# Mutating a nanobody against a Sinorhizobium DUF982 protein

The target, a DUF982 domain-containing protein from an unclassified Sinorhizobium: MEDRKPFDPLTFETGRKPGEWRDIGNTADVALWLMQEWRGDPDGEAYQTALKVCLWVLDGQLPADDAREAFKAALKEAGLFFRE

The starting nanobody: EVQLQASGGGFVQPGGSLRLSCAASGYIGTINIIGWFRQAPGKEREFVSAISWRGSGDTYYADSVKGRFTISRDNSKNTVYLQMNSLRAEDTATYYCAPLFDLGFVKYINELSYWGQGTQVTVSS

This is the structural model for those sequences.
């Protein structure tokens, strides 16, 4: 898909292995990560909010930076670090 | 990571039946909805059916399969089933299962690239 709704990248702890970090820079990749790779609590409020925000961003109803901010909140909720 | 494995495909005559299975393993706590998708050669993946994995077990079907396909789950086996009856030549495809958070993501399935192995269903006389 041509419009993945990019944002300024961030680097985050994956939670899969100690010391593993990944870069992420678009909303479609955040949604995929949260649905298929996420290691935090699936009942977490910030986690569920991040997926809803990703959907609204992909629908064109929110700016991509909102997905970036929602993902950071989900990482904080899960106790995972990130760097901007 | 969550892992979903589709199986149970085969060759059948028009009007025949097959039952597909989607076995979930790994970090299955993140699964909210499991969806079946299919892809015929030269076509994009299309939605077939979905079931709410958590909660009430609500079911959803594409118009092209309503009345012929039935989706169900067995949470004790971490498995979703797709019972396909009255099969037609146009049902020939590779069938995939994938986790979804919400059905709104269905229209973006071609942008979500982590698909597991599919299972082939071939309907011909």
């Amino acid at each position: 898909m041509e419009d993945r709704k990019p944002f300024d990248p961030l680097t985050f702890e994956t939670g899969r292995k100690p010391g593993e970090w990944r870069d992420i820079g678009n909303t479609a990749d955040v949604a995929l990560w949260l649905m298929q790779e996420w290691r935090g609590d699936p009942d977490g409020e910030a986690y569920q909010t991040a997926l809803k925000v990703c959907l609204w961003v992909l629908d064109g109803q929110l700016p991509a930076d909102d997905a970036r901010e929602a993902f950071k909140a989900a990482l904080k909720e899960a106790g995972l670090f990130f760097r901007e | 990571e969550v892992q979903l494995q589709a199986s149970g495909g085969g060759f059948v005559q028009p009007g025949g039946s097959l039952r597909l299975s989607c076995a979930a393993s790994g970090y299955i706590g993140t699964i909210n909805i499991i969806g079946w998708f299919r892809q015929a050669p030269g076509k994009e993946r299309e939605f077939v059916s979905a079931i709410s994995w958590r909660g009430s077990g609500d079911t959803y079907y594409a118009d092209s399969v309503k009345g012929r396909f039935t989706i169900s789950r067995d949470n004790s086996k971490n498995t979703v089933y797709l019972q396909m009856n009255s099969l037609r030549a146009e049902d020939t495809a590779t069938y995939y299962c994938a986790p979804l958070f919400d059905l709104g993501f269905v229209k973006y399935i071609n942008e979500l690239s982590y698909w597991g192995q599919g299972t082939q269903v071939t309907v011909s006389s």

The site was mostly helical, with a hydrophobic patch formed by target A31, L32, M35, L51, L55 and L58. The nanobody covered it with CDR3 residues including F101, F105, Y108 and L112. Binder R54 and K107 added salt bridges to target D43 and D59, respectively.

Nothing here was measured: every structure and outcome is a prediction. Each round mutated the best design so far, called the template. Residues are numbered sequentially along each chain.

## Round 1: Y27->F, G104->A, E111->R

Binder Y27 in CDR1 rested on target R39. In CDR3, G104 grazed target L55, and E111 made a backbone hydrogen bond to target R4. Together, the mutations were predicted to impair binding. No reliable pose emerged to explain why, and the template stayed.

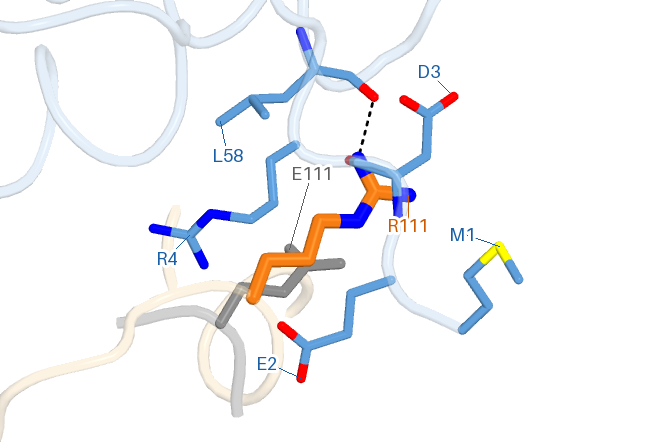
E111->R near target E2, D3 and R4, with the old side chain gray, the new one orange and target residues blue. Only one of the repeated predictions is pictured each time, with dashes for its possible hydrogen bonds; the text goes by what most predictions agree on, which may be fewer bonds.

## Round 2: P99->Y, F101->I

In CDR3, P99 touched target Q36, while F101 lay against target M35, Q48, L51 and K52. This variant was expected to be a much weaker binder and could not be placed confidently. Losing a broad aromatic ring or a loop-stiffening proline could have been responsible.

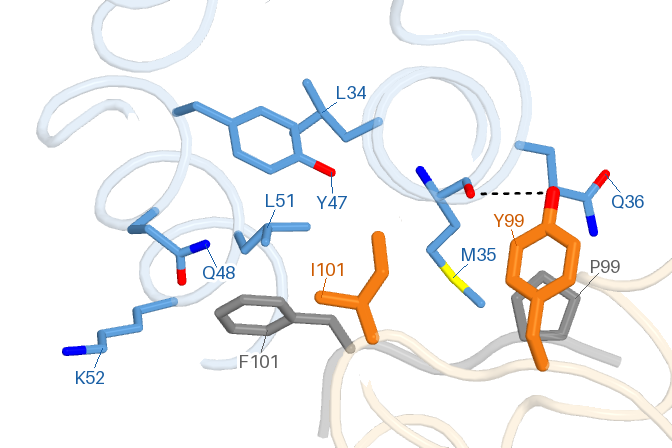
F101->I and P99->Y beside target M35, Q36, L51 and K52.

## Round 3: Y27->R, G104->P

Binder Y27 contacted target R39, and G104 only brushed target L55. The pair was predicted to diminish binding sharply. With no trustworthy pose, the reasons are guesses: arginine may have repelled target R39, or proline may have strained CDR3.

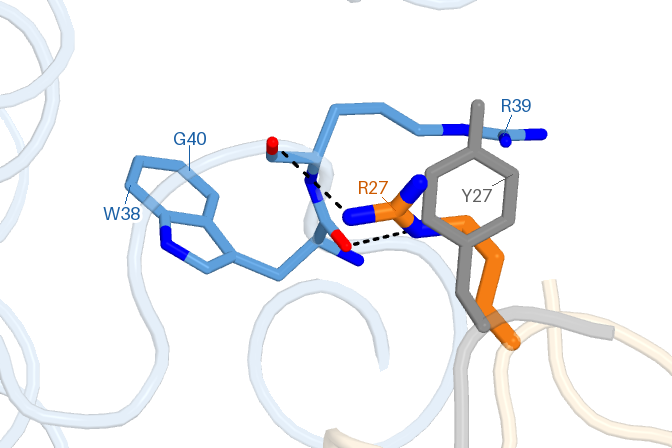
Y27->R beside target W38, R39 and G40.

## Round 4: G29->L, F105->L

G29 in CDR1 scarcely reached target P42, whereas binder F105 covered target A31, M35, L51, L55 and L58. The mutations were predicted to be very harmful, leaving the pose uncertain. Leucine may have been too small to replace the ring, or too bulky to replace glycine.

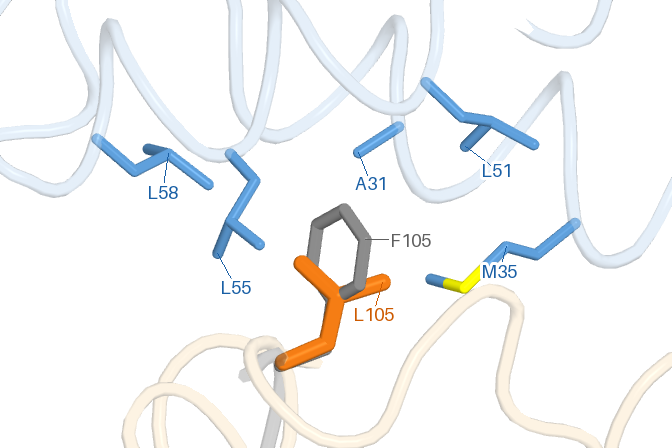
F105->L, overlaid on the template's pose, among target A31, M35, L51, L55 and L58.

## Round 5: Y27->Q, F101->L, S113->R

Binder Y27 met target R39, F101 spanned target M35, Q48, L51 and K52, and S113 in CDR3 skimmed target L32. The variant was predicted to bind far more weakly. It had no dependable pose, although losing the ring at 101 was again a plausible cause.

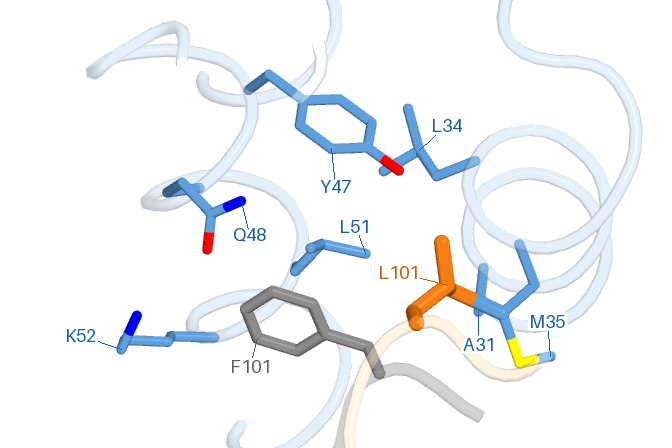
F101->L near target M35, Q48, L51 and K52.

## Round 6: Y27->Q, Y114->F

Binder Y27 leaned on target R39, and Y114, at the end of CDR3, on target L32. These mutations were predicted to improve binding, and both entered the template.

Q27 kept the contact with target R39, while F114 had no consistent partner, so the contacts did not explain the gain. Glutamine's acceptance here suggested that the trouble in round 5 lay with the other two mutations.

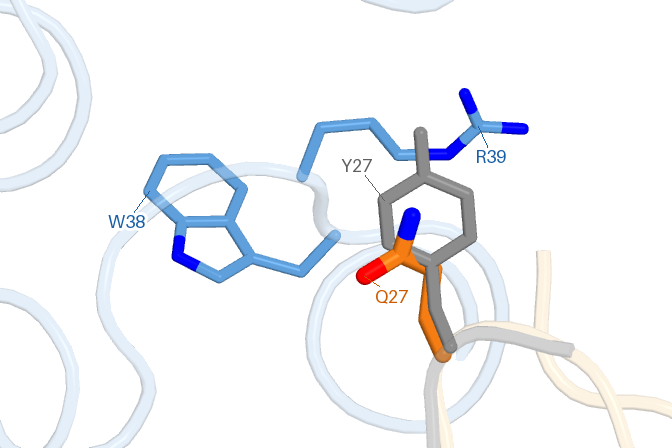
Y27->Q beside target W38 and R39.

## Round 7: F105->Y, K107->I

Binder F105 sat on the hydrophobic patch, and K107 paired with target D59. Replacing them was predicted to impair binding severely. No convincing pose was found, but burying a hydroxyl and removing a salt bridge could each have been costly.

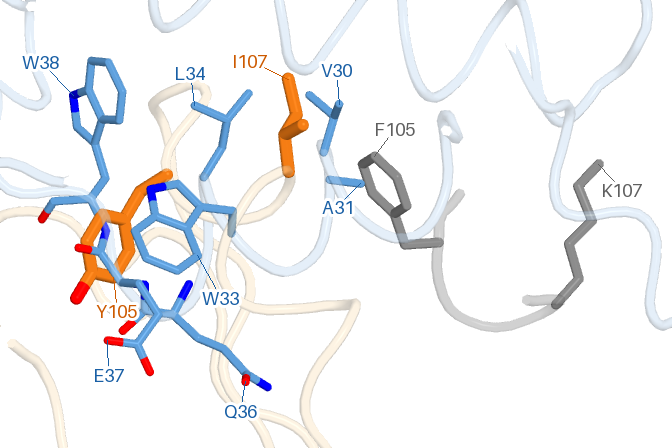
F105->Y and K107->I, overlaid on the template's pose, with target A31, W33, L34 and Q36.

## Round 8: Y108->H

Binder Y108 lay against target L55, L58 and D59, hydrogen bonding to the backbones of the last two and to the aspartate side chain. This mutation alone was predicted to be very harmful. The pose was unresolved; the smaller, more polar histidine probably could not match tyrosine's reach or packing.

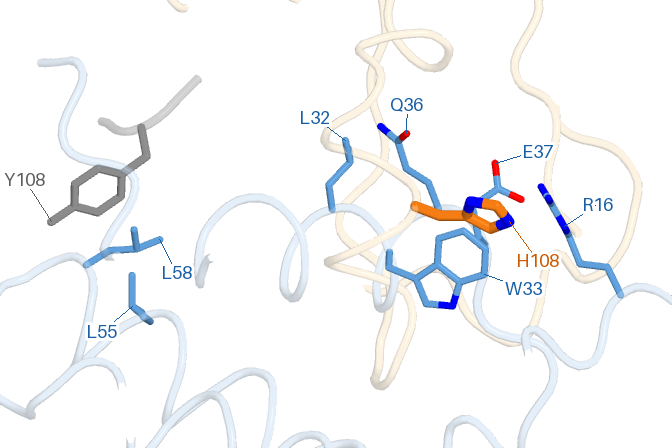
Y108->H, overlaid on the template's pose, with target L32, L55 and L58.

## Round 9: P99->T, F105->N

Binder P99 now only brushed target M35 and Q36, while F105 still covered the patch. The result was expected to be a far weaker binder and lacked a reliable pose. Polar asparagine seemed a poor partner for methionine and leucines, though losing proline may also have mattered.

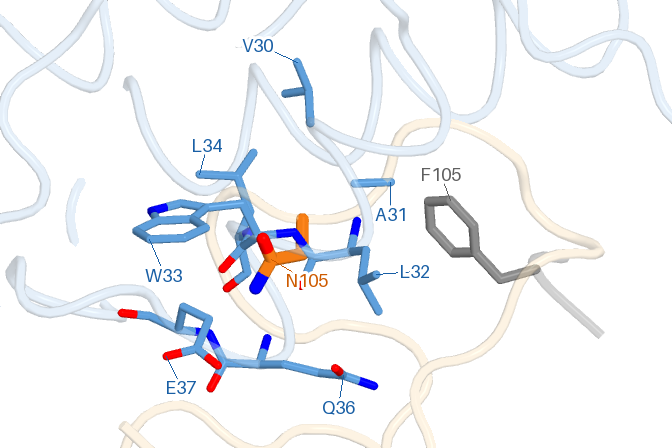
F105->N, overlaid on the template's pose, with target A31, L32 and L34.

## Round 10: L100->I

L100 in CDR3 made only glancing contact with target M35. The swap was predicted to diminish binding.

I100 remained marginal, and binder F114 gained packing and a backbone hydrogen bond with target Q36. However, binder F101 lost target Q48 and K52, and binder Y108 lost target L55. Branching closer to the backbone may have nudged the loop's aromatic residues out of place.

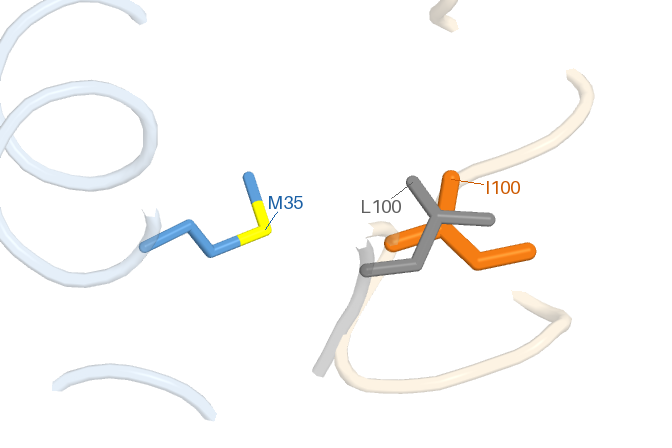
L100->I beside target M35.

## Round 11: G29->F, F101->Y, F105->L

Binder G29 grazed target P42, while F101 and F105 shared target M35 and L51. The triple mutant was predicted to bind much more weakly. Its placement was uncertain, but altering both phenylalanines may have spoiled the fit to the patch.

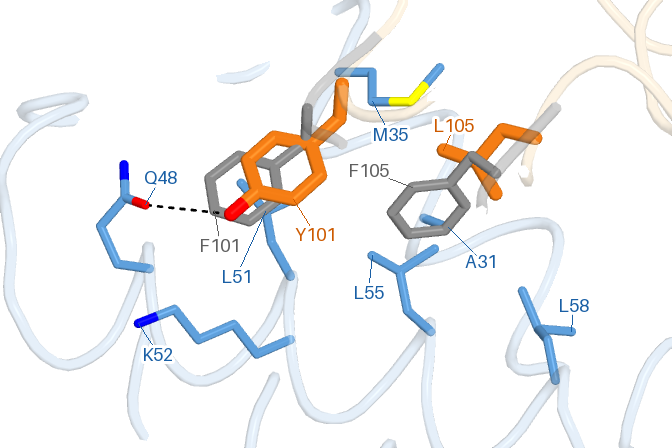
F101->Y and F105->L among target M35, L51, L55 and L58.

## Round 12: F105->G, E111->L

Binder F105 occupied the patch, and E111 touched target E2 while keeping its backbone hydrogen bond to target R4. The combination was predicted to impair binding greatly. There was no credible pose, though glycine would presumably have left hydrophobic surface uncovered.

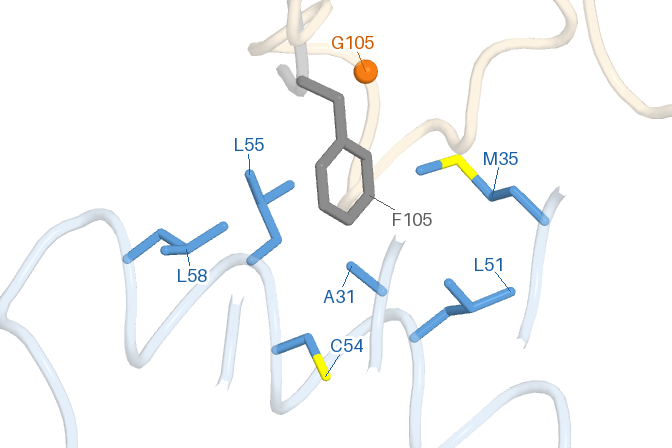
F105->G, overlaid on the template's pose, with target M35, L51, L55 and L58.

## Round 13: F101->H, K107->H

Binder F101 contacted target M35, Q48, L51 and K52, and K107 bridged to target D59. Two histidines were predicted to be highly harmful, and the pose was unclear. Histidine is more polar than phenylalanine and mostly uncharged at neutral pH, so it may have filled neither role.

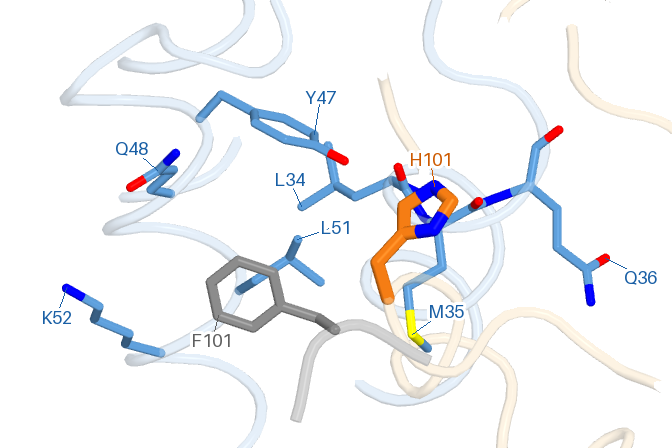
F101->H, overlaid on the template's pose, with target M35, Q48, L51 and K52.

## Round 14: Y108->F

Binder Y108 was still against target L55, L58 and D59, hydrogen bonded to the last two. Removing its hydroxyl was predicted to boost binding, and F108 joined the template.

The pose shifted, putting F108 against target M1, A28, A31, L32, M35 and L58. Binder E111 gained a salt bridge with target R4, while binder V2 lost its backbone hydrogen bond with target Q36. Unlike histidine, the nonpolar ring could apparently trade hydrogen bonds for hydrophobic packing.

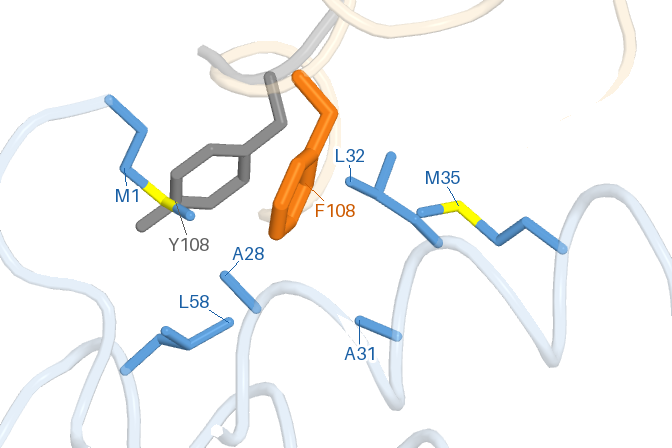
Y108->F, with the old binder overlaid on the new pose, among target M1, A28, L32, M35 and L58.

## Round 15: F108->Y, E111->L, S113->D

Binder F108 sat in its new hydrophobic niche, E111 paired with target R4 and touched target L32, and S113 hydrogen bonded to target Q36. The variant was predicted to bind more tightly and became the template.

The pose shifted again, and Y108 recovered its earlier contacts. L111 lay against target D3, R4 and A28, with a backbone hydrogen bond to that arginine, while D113 only skimmed target L32. Since tyrosine had simply returned, the advance over the round 6 design came from L111 and D113, jointly or singly. Leucine may have suited the neighborhood of acidic target D3 better than glutamate did.

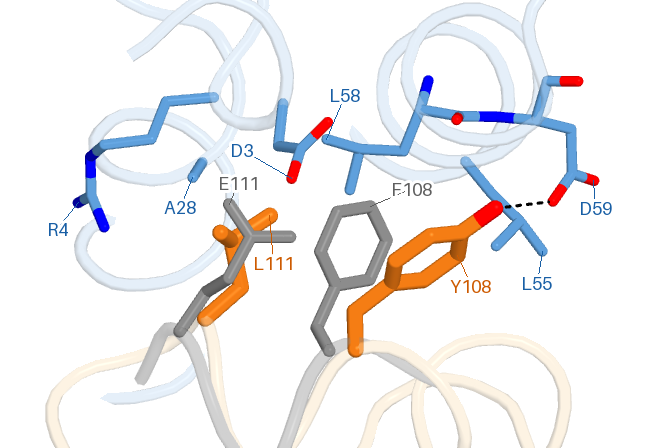
F108->Y and E111->L, with the old binder overlaid on the new pose, near target D3, R4, L58 and D59.

## Round 16: G29->A, L112->M

Binder G29 lightly touched target P42, and L112 now rested on target A28. The pair was predicted to be helpful and was carried forward.

A29 stayed peripheral, while M112 reached target M35. Binder F114 gained a backbone hydrogen bond to target Q36, and binder Q27 lost a hydrogen bond to the backbone of target R39. Flexible methionine may have fitted the patch better, but neither mutation was tested alone.

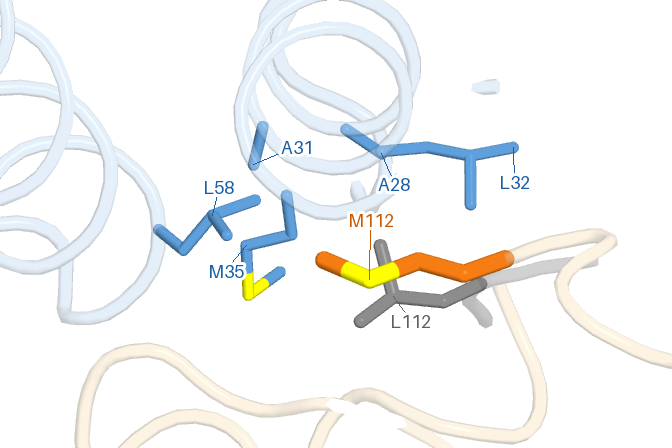
L112->M near target A28, L32 and M35.

## Round 17: D113->S, F114->Y

Binder D113 grazed target L32 and Q36. F114 lay on target L32 and M35, with a backbone hydrogen bond to target Q36. Restoring both starting residues was predicted to impair binding, so the template stood.

S113 made only faint contacts, and Y114 packed against target Q36 without the hydrogen bond. The hydroxyl may have drawn the ring off the patch, though the lost charge at 113 could also have contributed.

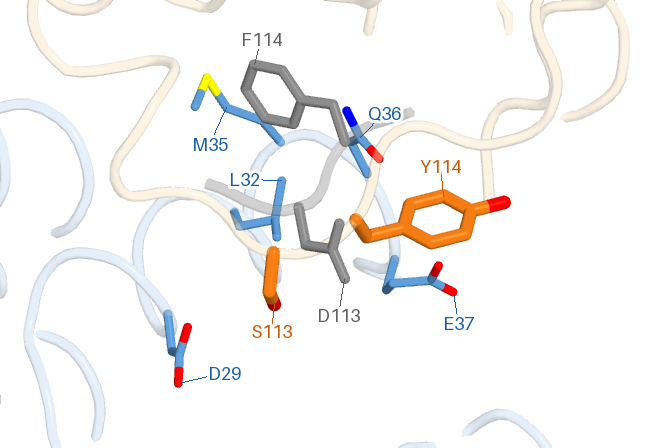
F114->Y and D113->S near target D29, L32, M35 and Q36.

## Round 18: F101->V, F105->Y, F114->L

All three binder phenylalanines touched target M35 and nearby hydrophobic residues. The variant was expected to be a much weaker binder. It gave no reliable pose, but removing two rings and making the third more polar probably disrupted their shared packing.

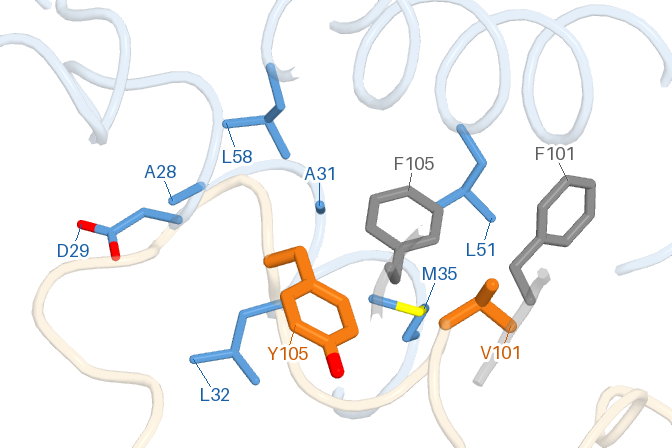
F105->Y and F101->V, overlaid on the template's pose, with target A31, M35, L51 and L58.

## The best design

The round 16 design was the best overall and was predicted to bind far more tightly than the start. It carried Y27->Q, G29->A, E111->L, L112->M, S113->D and Y114->F.

Its sequence: EVQLQASGGGFVQPGGSLRLSCAASGQIATINIIGWFRQAPGKEREFVSAISWRGSGDTYYADSVKGRFTISRDNSKNTVYLQMNSLRAEDTATYYCAPLFDLGFVKYINLMDFWGQGTQVTVSS

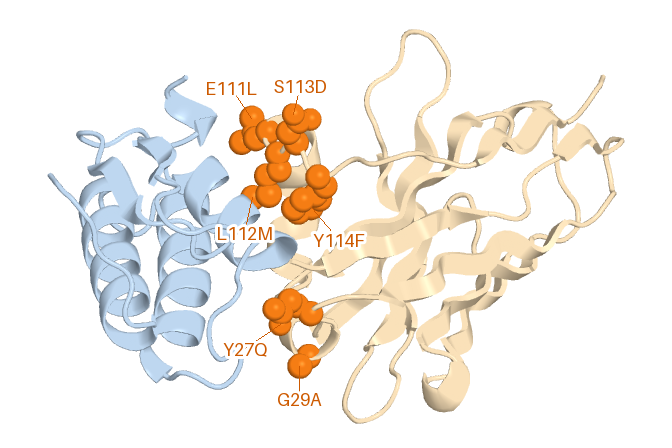
The final complex, with the target pale blue, the binder pale orange and side chains that differ from the start as orange spheres.

## What this target wants

The predictions favored phenylalanines at binder positions 101 and 105, covering the patch around target M35 and L51. Every variant with a smaller or more polar residue at either fared far worse, although each carried other mutations too. Position 108 favored a six-membered ring: tyrosine hydrogen bonding to target L58 and D59, or phenylalanine in a shifted pose.

Around that core, the favored design placed nonpolar L111, M112 and F114, each introduced alongside other changes. It also kept the salt bridges from binder R54 and K107 to target D43 and D59, and the backbone hydrogen bond between binder V2 and target Q36. The predictions argued against histidine at 108, isoleucine at 100, and shrinking the central phenylalanines or making them more polar.